Side-chain changes in a minibinder against a THUMP-like domain-containing protein from Intrasporangiaceae

Target sequence: MLAIAADVPATGVKLAPSFPHDRIPNGTEAQWTSYGGDVLECALWWGPLVRTSGRTARVLHPGRPPLTVTEDVAVSEPPVAAGLADVSTWLYECDRAVSLAGLVGALTAATDGLELEPGLGYVTSAAAYDLGFARRFPVVEAIPFSVKEMRAWMRRHEVTGLTIKKRGVRLDEDALRRQLKIGRGAGSGASAVVLLTRVAGQQVALVIEPA

Starting binder sequence: MEVEILIGNDKYPLPIKFESDIKDYDDDDDDDDDDKDIYKENLKKYDKILKLIYKLMKLFNEMVKKLESQ

The two are predicted to dock like this:
Amino acid sequence: MLAIAADVPATGVKLAPSFPHDRIPNGTEAQWTSYGGDVLECALWWGPLVRTSGRTARVLHPGRPPLTVTEDVAVSEPPVAAGLADVSTWLYECDRAVSLAGLVGALTAATDGLELEPGLGYVTSAAAYDLGFARRFPVVEAIPFSVKEMRAWMRRHEVTGLTIKKRGVRLDEDALRRQLKIGRGAGSGASAVVLLTRVAGQQVALVIEPA
Amino acid sequence: MEVEILIGNDKYPLPIKFESDIKDYDDDDDDDDDDKDIYKENLKKYDKILKLIYKLMKLFNEMVKKLESQ
Repeated sequence: MLAIAADVPATGVKLAPSFPHDRIPNGTEAQWTSYGGDVLECALWWGPLVRTSGRTARVLHPGRPPLTVTEDVAVSEPPVAAGLADVSTWLYECDRAVSLAGLVGALTAATDGLELEPGLGYVTSAAAYDLGFARRFPVVEAIPFSVKEMRAWMRRHEVTGLTIKKRGVRLDEDALRRQLKIGRGAGSGASAVVLLTRVAGQQVALVIEPA
Repeated sequence: MEVEILIGNDKYPLPIKFESDIKDYDDDDDDDDDDKDIYKENLKKYDKILKLIYKLMKLFNEMVKKLESQ
């Protein structure tokens, strides 16, 4: 015979993805949901609607089963790179729902990897894993972010075009393209993909291969 | 932003929707002081929403107890 539990009715509320962690009530589930790589919402759940207390991320993709990441698989203090020299073979980009839930520690644990810069959702590792909550890219080269270093690299590799991705840095992309002498006429050389971001507080350029 | 609150069960459903002026933002690279101000204003609104939810839960439980006490 079951004992009478405290009466918390089945309750849910849909909130913005920016919902602050310090407002999550005890005993609730705060669930960030993504679909196809885009974060949709943060929902709070009470009572019978709680499946896992605490912060959770639900990662949805068309044609794949739902994947849930919970606090129990996410170390609370993910290890962090000390500098550019710690950037290894692979760059992992954490799903945005997972990073907004503060669960990047699941990615560092799953890959034996290091967070590049706290809060940006990038992890580097020597180990190659295919994970349902992160994308993986080979790192071709990691260089300090500077026009001089980037132009030198591009000249050495006969690269005349760039796809520029950025996170954690503020820059005028058009001005950078002018400084790098790209975007004029049809280039005869190769193209490369560069992520401009931070590693341990340093602005860096990571040359990556598309996944 | 539309706030959607769901309280209850199949027997006593209580869905509530209303608009809130909570501003969603995505600050992934700038540490902008404007984002800090939006964050603080949203905290006040979230605190009010949470207080409303707990009040509604209490009222819901009182209603169900009254309806089922016979």

All structures and binding outcomes here are in silico predictions, not measurements.

Trial 1. The V3Y+Y46E variant is severely impaired in predicted binding. On the binder's first helix, Tyr46 packs against target Leu15, Phe19 and Pro20; Glu46 loses Leu15 and brings a charge to this nonpolar patch, a plausible cost. On the first strand, Val3 grazes target Val13 and Lys14, and Tyr3 only Lys14. Either change could be responsible.

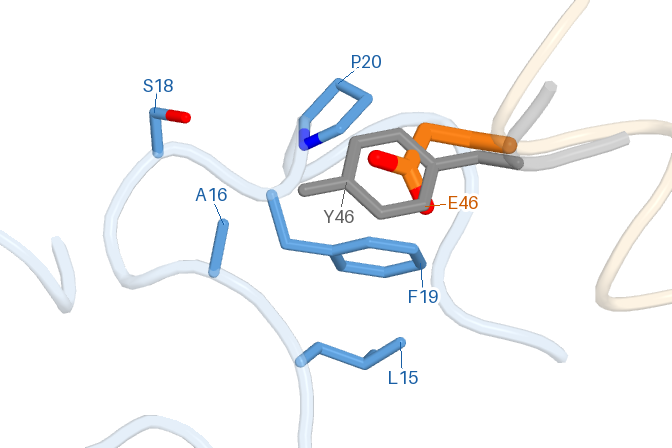
Y46E beside target Leu15, Phe19 and Pro20, with the old side chain gray, the new one orange and target residues blue. Throughout, dashed lines are the polar contacts of just the one model drawn; the text goes by what most predictions agree on, which may be fewer bonds.

Trial 2. After G8M+M57Q, the binder is predicted to hold the target more tightly than the parent does. Met8 keeps glycine's backbone hydrogen bond to target Ala10 and adds packing on Ala10 and Leu49. In the helix, Gln57 retains target Pro9 but trades methionine's packing on Thr11 and Trp46 for a hydrogen bond to Thr11. The new contacts may outweigh the losses, which include binder Tyr54's hydrogen bond to target Trp46. Both changes are carried forward.

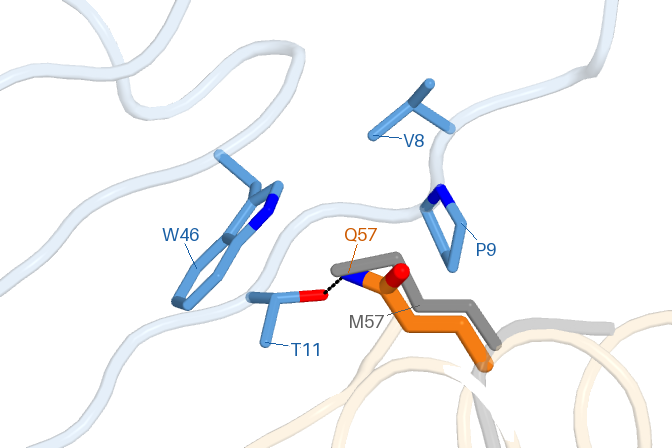
M57Q with target Pro9, Thr11 and Trp46.

Trial 3. The binder with E4L+D31E is a weaker predicted hit than the parent. Glu4 pairs with target Lys14 through both its backbone and a salt bridge. In a shifted pose, Leu4 instead bonds to the backbone of target Ala10 and Gly12, suggesting that the salt bridge helps hold the strand in register. Glu31, in the acidic loop, gains a salt bridge to target Arg170, apparently too little to compensate.

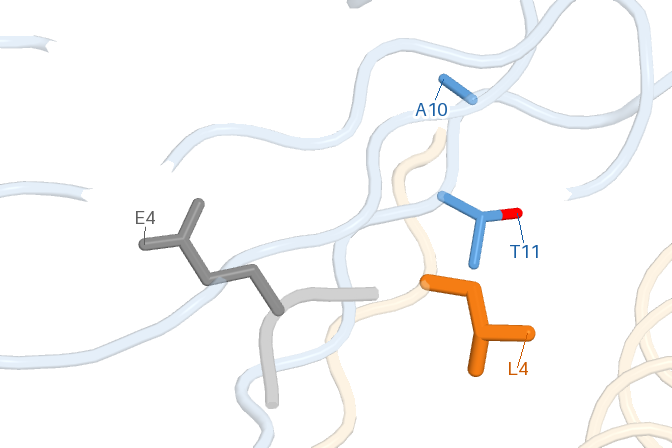
E4L near target Ala10 and Thr11, with the old binder laid onto the new pose.

Trial 4. When M8R+Y46W is modeled, the complex is strongly destabilized, and no reliable pose emerges. Arginine may suit target Leu49 less well than methionine does, or tryptophan may be too bulky for tyrosine's place against target Leu15, Phe19 and Pro20.

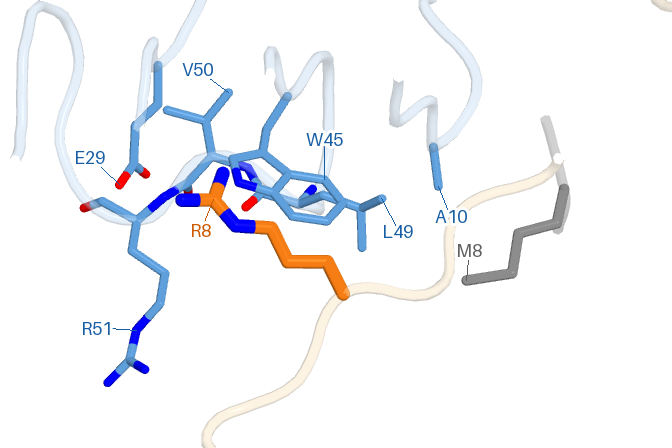
M8R near target Ala10 and Leu49, with the variant laid onto the earlier design's pose.

Trial 5. In predicted binding, the D24R+F60E variant is greatly impaired. Arg24 loses the hydrogen bond that Asp24 makes from the loop to target Ser18. Glu60 still touches target Pro9, but a carboxylate is probably a poorer partner for proline than a phenyl ring. Binder Tyr54 also comes away from target Trp46.

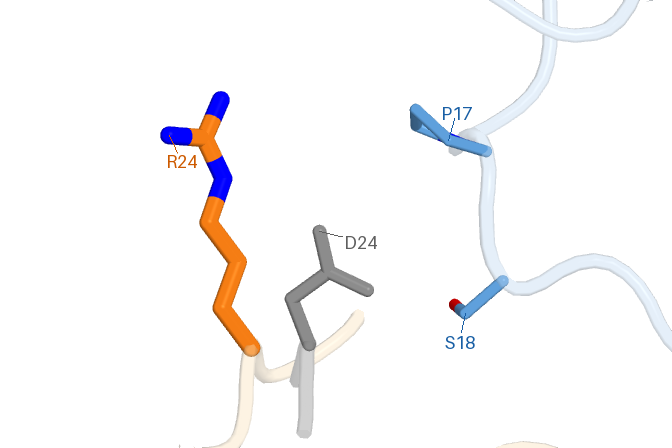
D24R beside target Pro17 and Ser18.

Trial 6. After D29Q+L43Y, the binder is expected to hold on about as tightly as the parent. Tyr43 keeps leucine's packing on target Pro20 and Arg23 and adds hydrogen bonds to Asp22 and Arg23. Binder Asp47 stops packing on target Arg23, perhaps offsetting the gain. Loop position 29 makes no lasting contact in either form, and the parent is retained.

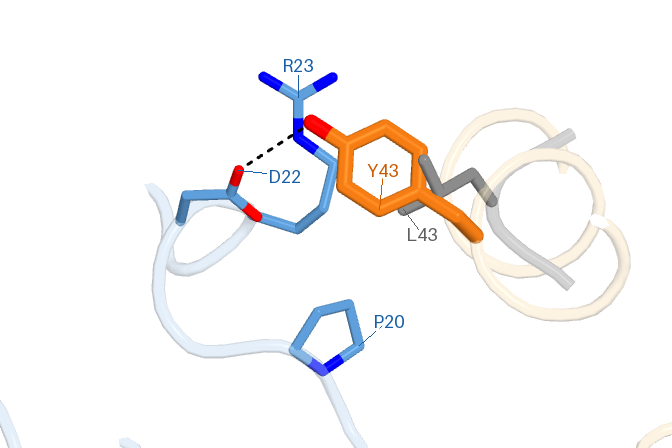
L43Y with target Pro20, Asp22 and Arg23.

Trial 7. The binder with P13A+D31E is a stronger predicted hit than the parent. Neither position 13, on the second strand, nor loop position 31 touches the target steadily before or after, so contacts do not explain the gain. Replacing proline restores a backbone NH and might favor the strand, but this is conjecture. Both changes pass into the new parent.

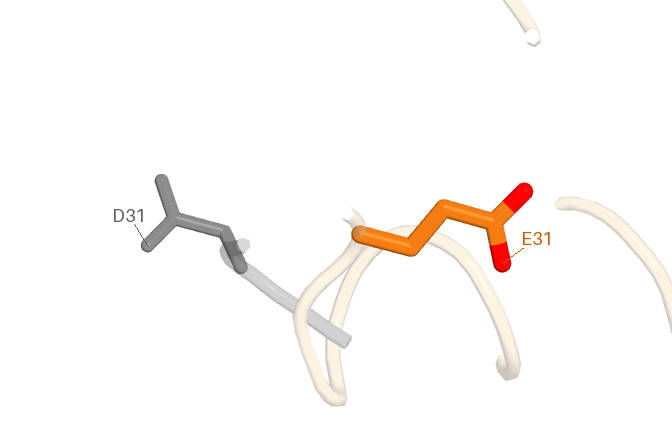
D31E, with the old binder laid onto the new pose and no target residue close enough to draw.

Trial 8. When D24S+D27H is modeled, the complex is essentially unaffected. Ser24 gives up aspartate's packing on target Ala16 and hydrogen bond to Ser18, and His27 loses a salt bridge to target Arg96. These loop contacts appear dispensable, which points toward F60E in trial 5, although Arg24 could carry its own penalty.

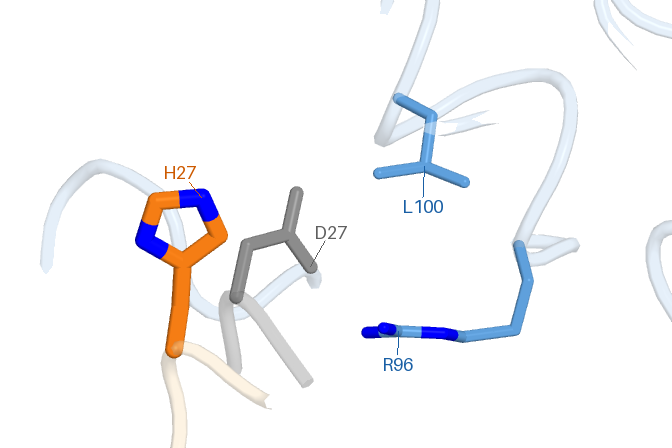
D27H near target Arg96 and Leu100.

Trial 9. Predicted binding of the S20A+Y46F variant is about unchanged. Phe46 stays on target Phe19 and Pro20 while losing Leu15, and binder Leu50 gains contact with target Phe19. The tyrosine hydroxyl seems unnecessary on this nonpolar surface. Position 20, on the second strand, has no steady target contact either way.

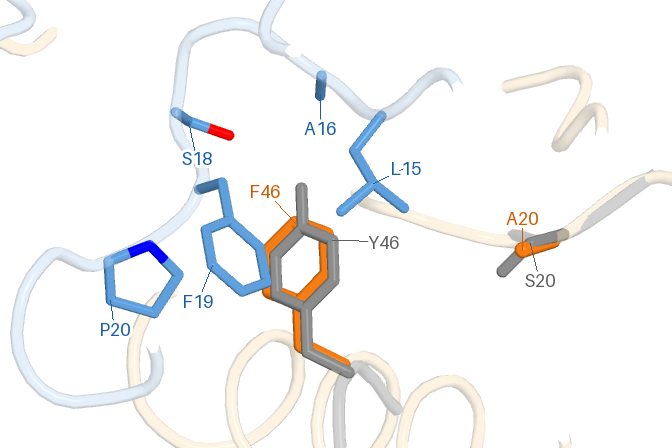
Y46F and S20A, with target Leu15, Phe19 and Pro20.

Trial 10. After V3A+D47S, the modeled binder holds on far more loosely than the parent. In the helix, Ser47 replaces aspartate's salt bridge and packing on target Arg23 with a hydrogen bond, while binder Leu43 and Leu50 make new contacts with that arginine. Ala3 loses valine's light touch on target Val13 and Leu15. The lost charge pair is a plausible cause, but a less strand-favoring residue at position 3 may also matter.

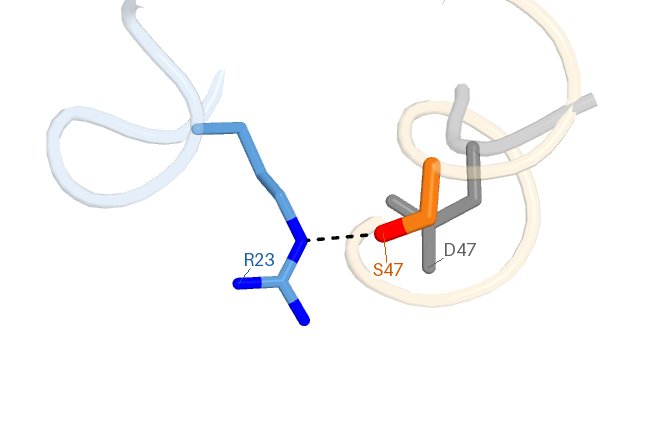
D47S beside target Arg23.

Trial 11. The binder with D34E+Y46F is a predicted hit comparable to the parent. Here Phe46 keeps all of tyrosine's partners, target Leu15, Phe19 and Pro20, and binder Ile49 joins it on Leu15. Helix position 34 has no steady contact with either acidic side chain.

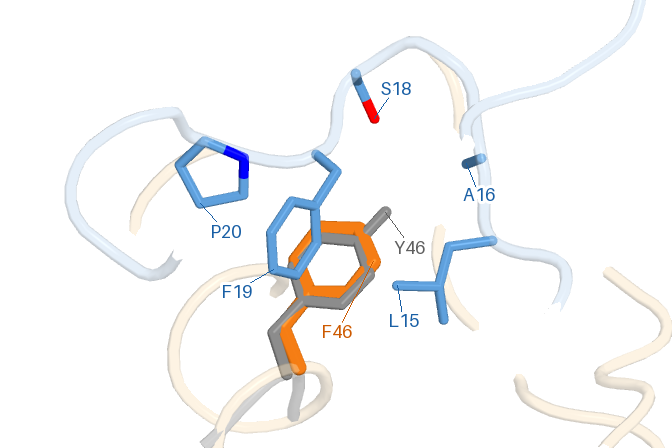
Y46F against target Leu15, Phe19 and Pro20.

Trial 12. When D24P+D37K is modeled, the stability of the complex hardly moves. Pro24 loses aspartate's contacts with target Ala16 and Ser18, again at no evident cost. The charge reversal at helix position 37 is probably tolerated because neither residue engages the target.

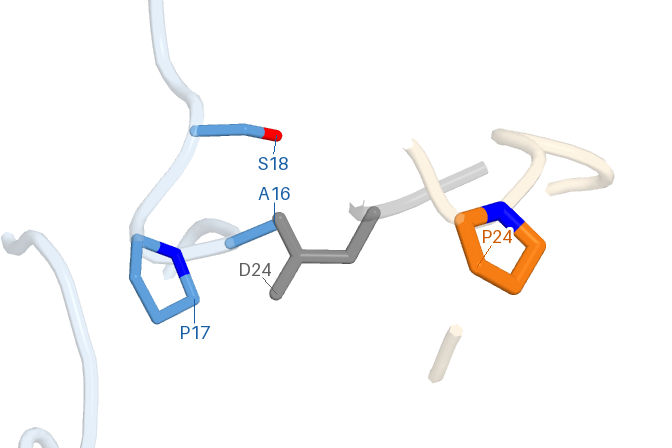
D24P near target Ala16, Pro17 and Ser18.

Trial 13. The Y25L+Y46F variant is essentially unchanged in predicted binding. In the loop, Leu25 loses tyrosine's packing on target Ser18. Phe46 now reaches that serine as well as target Leu15, Phe19 and Pro20, and binder Ile49 again touches Leu15. A six-membered aromatic ring seems sufficient at position 46.

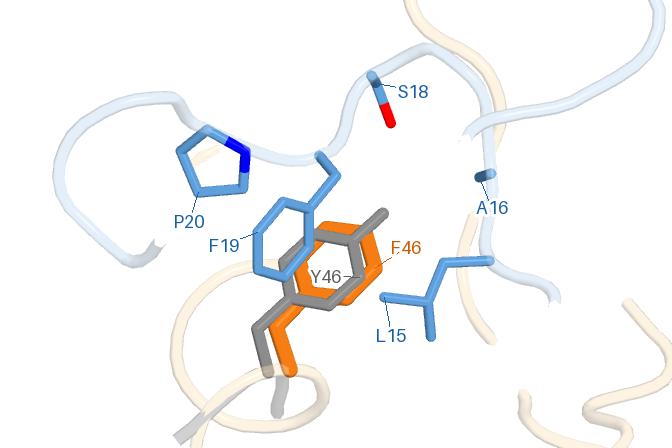
Y46F with target Leu15, Ser18, Phe19 and Pro20.

Trial 14. After L43S+Y46K, the predicted hold on the target is far looser than the parent's, with no dependable pose. Leu43 and Tyr46 lie a helical turn apart and together cover target Pro20. A small polar residue and a charged one probably strip away that cover, though their separate effects are unknown.

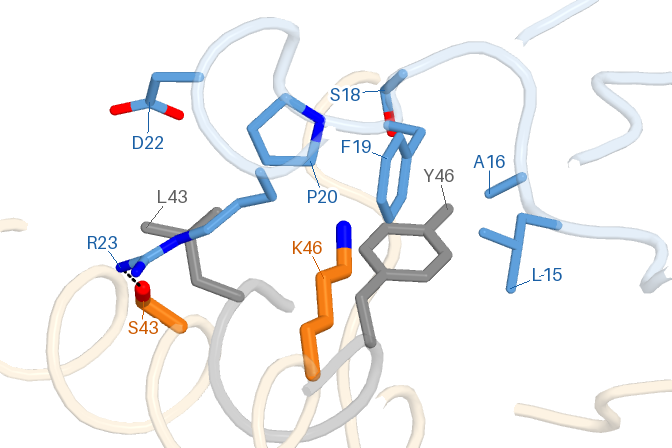
Y46K and L43S near target Leu15, Phe19, Pro20 and Arg23.

Trial 15. The binder with V3E+I7R is a much weaker predicted hit than the parent and cannot be placed with confidence. Ile7 packs on target Pro9 and Thr11, while Val3 brushes target Val13, Lys14 and Leu15. Exchanging both β-branched hydrophobic residues for charged ones may undermine the pairing of binder and target strands.

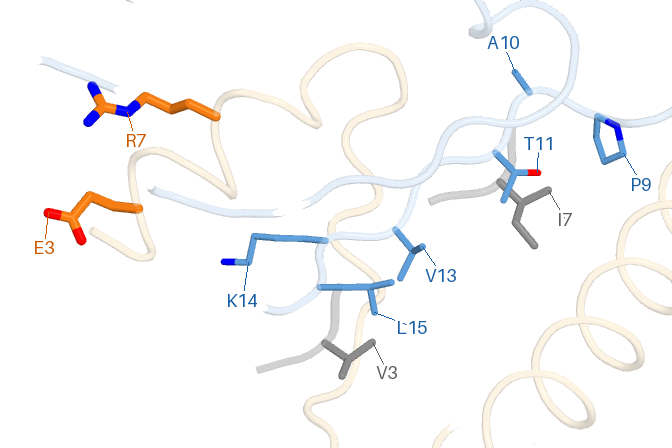
I7R and V3E near target Pro9, Thr11, Val13 and Leu15, with the variant laid onto the earlier design's pose.

Trial 16. When V3W+L43E is modeled, the complex is sharply destabilized. Glu43 forms a salt bridge with target Arg23, but loses Pro20 and sits near the like charge of Asp22. Trp3 packs on target Lys14 and Leu15, while binder Glu4 loses its salt bridge to Lys14 and binder Met1 leaves Leu15. Both repulsion and the displacement of existing contacts may contribute.

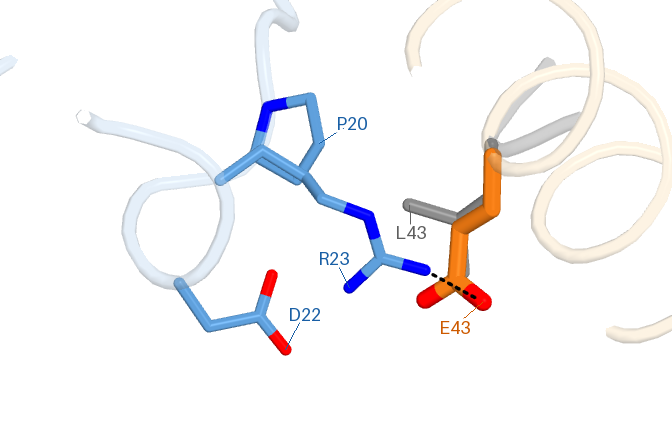
L43E with target Pro20, Asp22 and Arg23.

Trial 17. Predicted binding of the D30K+Y39K variant is about level with the parent's. Lys30 exchanges aspartate's packing on target Gly168 for a glancing contact with Glu117, and binder Asp27 loses its salt bridge to target Arg96. In the helix, Lys39 gives up tyrosine's contact with target Pro20, which positions 43 and 46 perhaps cover adequately.

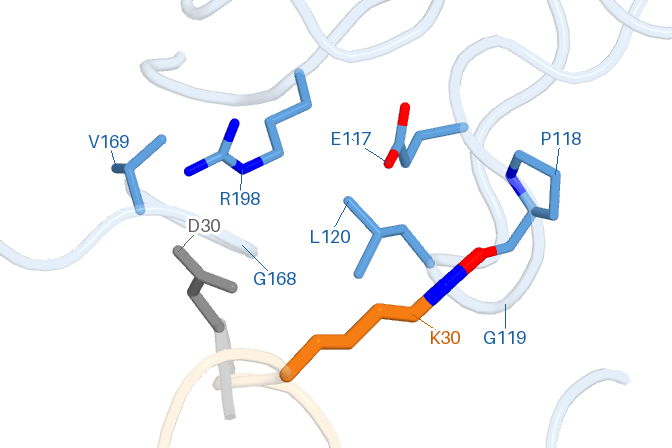
D30K near target Glu117 and Gly168.

The best design overall comes from trial 7 and carries G8M+P13A+D31E+M57Q. Its interface is modeled with confidence, and its predicted binding is better than that of the starting binder.

Final binder sequence: MEVEILIMNDKYALPIKFESDIKDYDDDDDEDDDDKDIYKENLKKYDKILKLIYKLQKLFNEMVKKLESQ

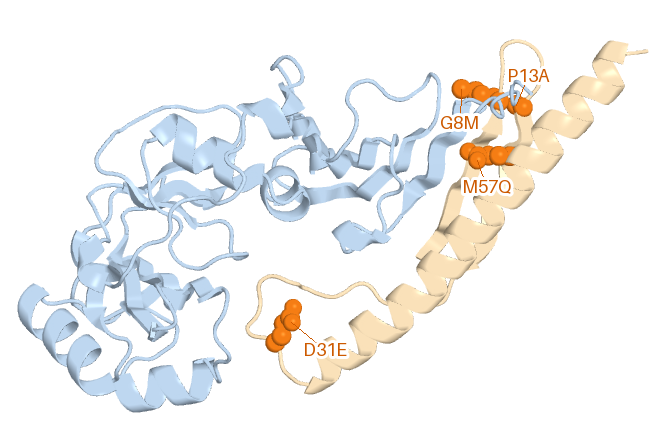
The final complex, with the target pale blue, the binder pale orange and the side chains that differ from the start as orange spheres.

The predictions favor a binder that pairs a strand with target Ala10, Gly12 and Lys14 and lays a helix over the adjoining nonpolar surface. Because changes come in pairs, individual preferences are inferred. The binder strand does best with Glu4 opposite target Lys14, hydrophobic Ile7 on Pro9 and Thr11, and Met8 toward Leu49. Val3 is best kept, since every variant replacing it fares much worse.

On the binder helix, the predictions favor Tyr or Phe at position 46 against target Leu15, Phe19 and Pro20, Leu or Tyr at 43 over Pro20, and Asp47 paired with Arg23. Gln57 offers a hydrogen bond to target Thr11, and Phe60 covers Pro9. Binder Leu50, Ile53 and Tyr54 pack on target Trp46 but are never varied. Ala13 and Glu31 are favored together for reasons unknown, while the loop contacts at 24, 25, 27 and 30 appear expendable. The changes to avoid are charges at binder positions 7, 8, 43, 46 and 60, tryptophan at 46, and loss of the acids at 4 and 47.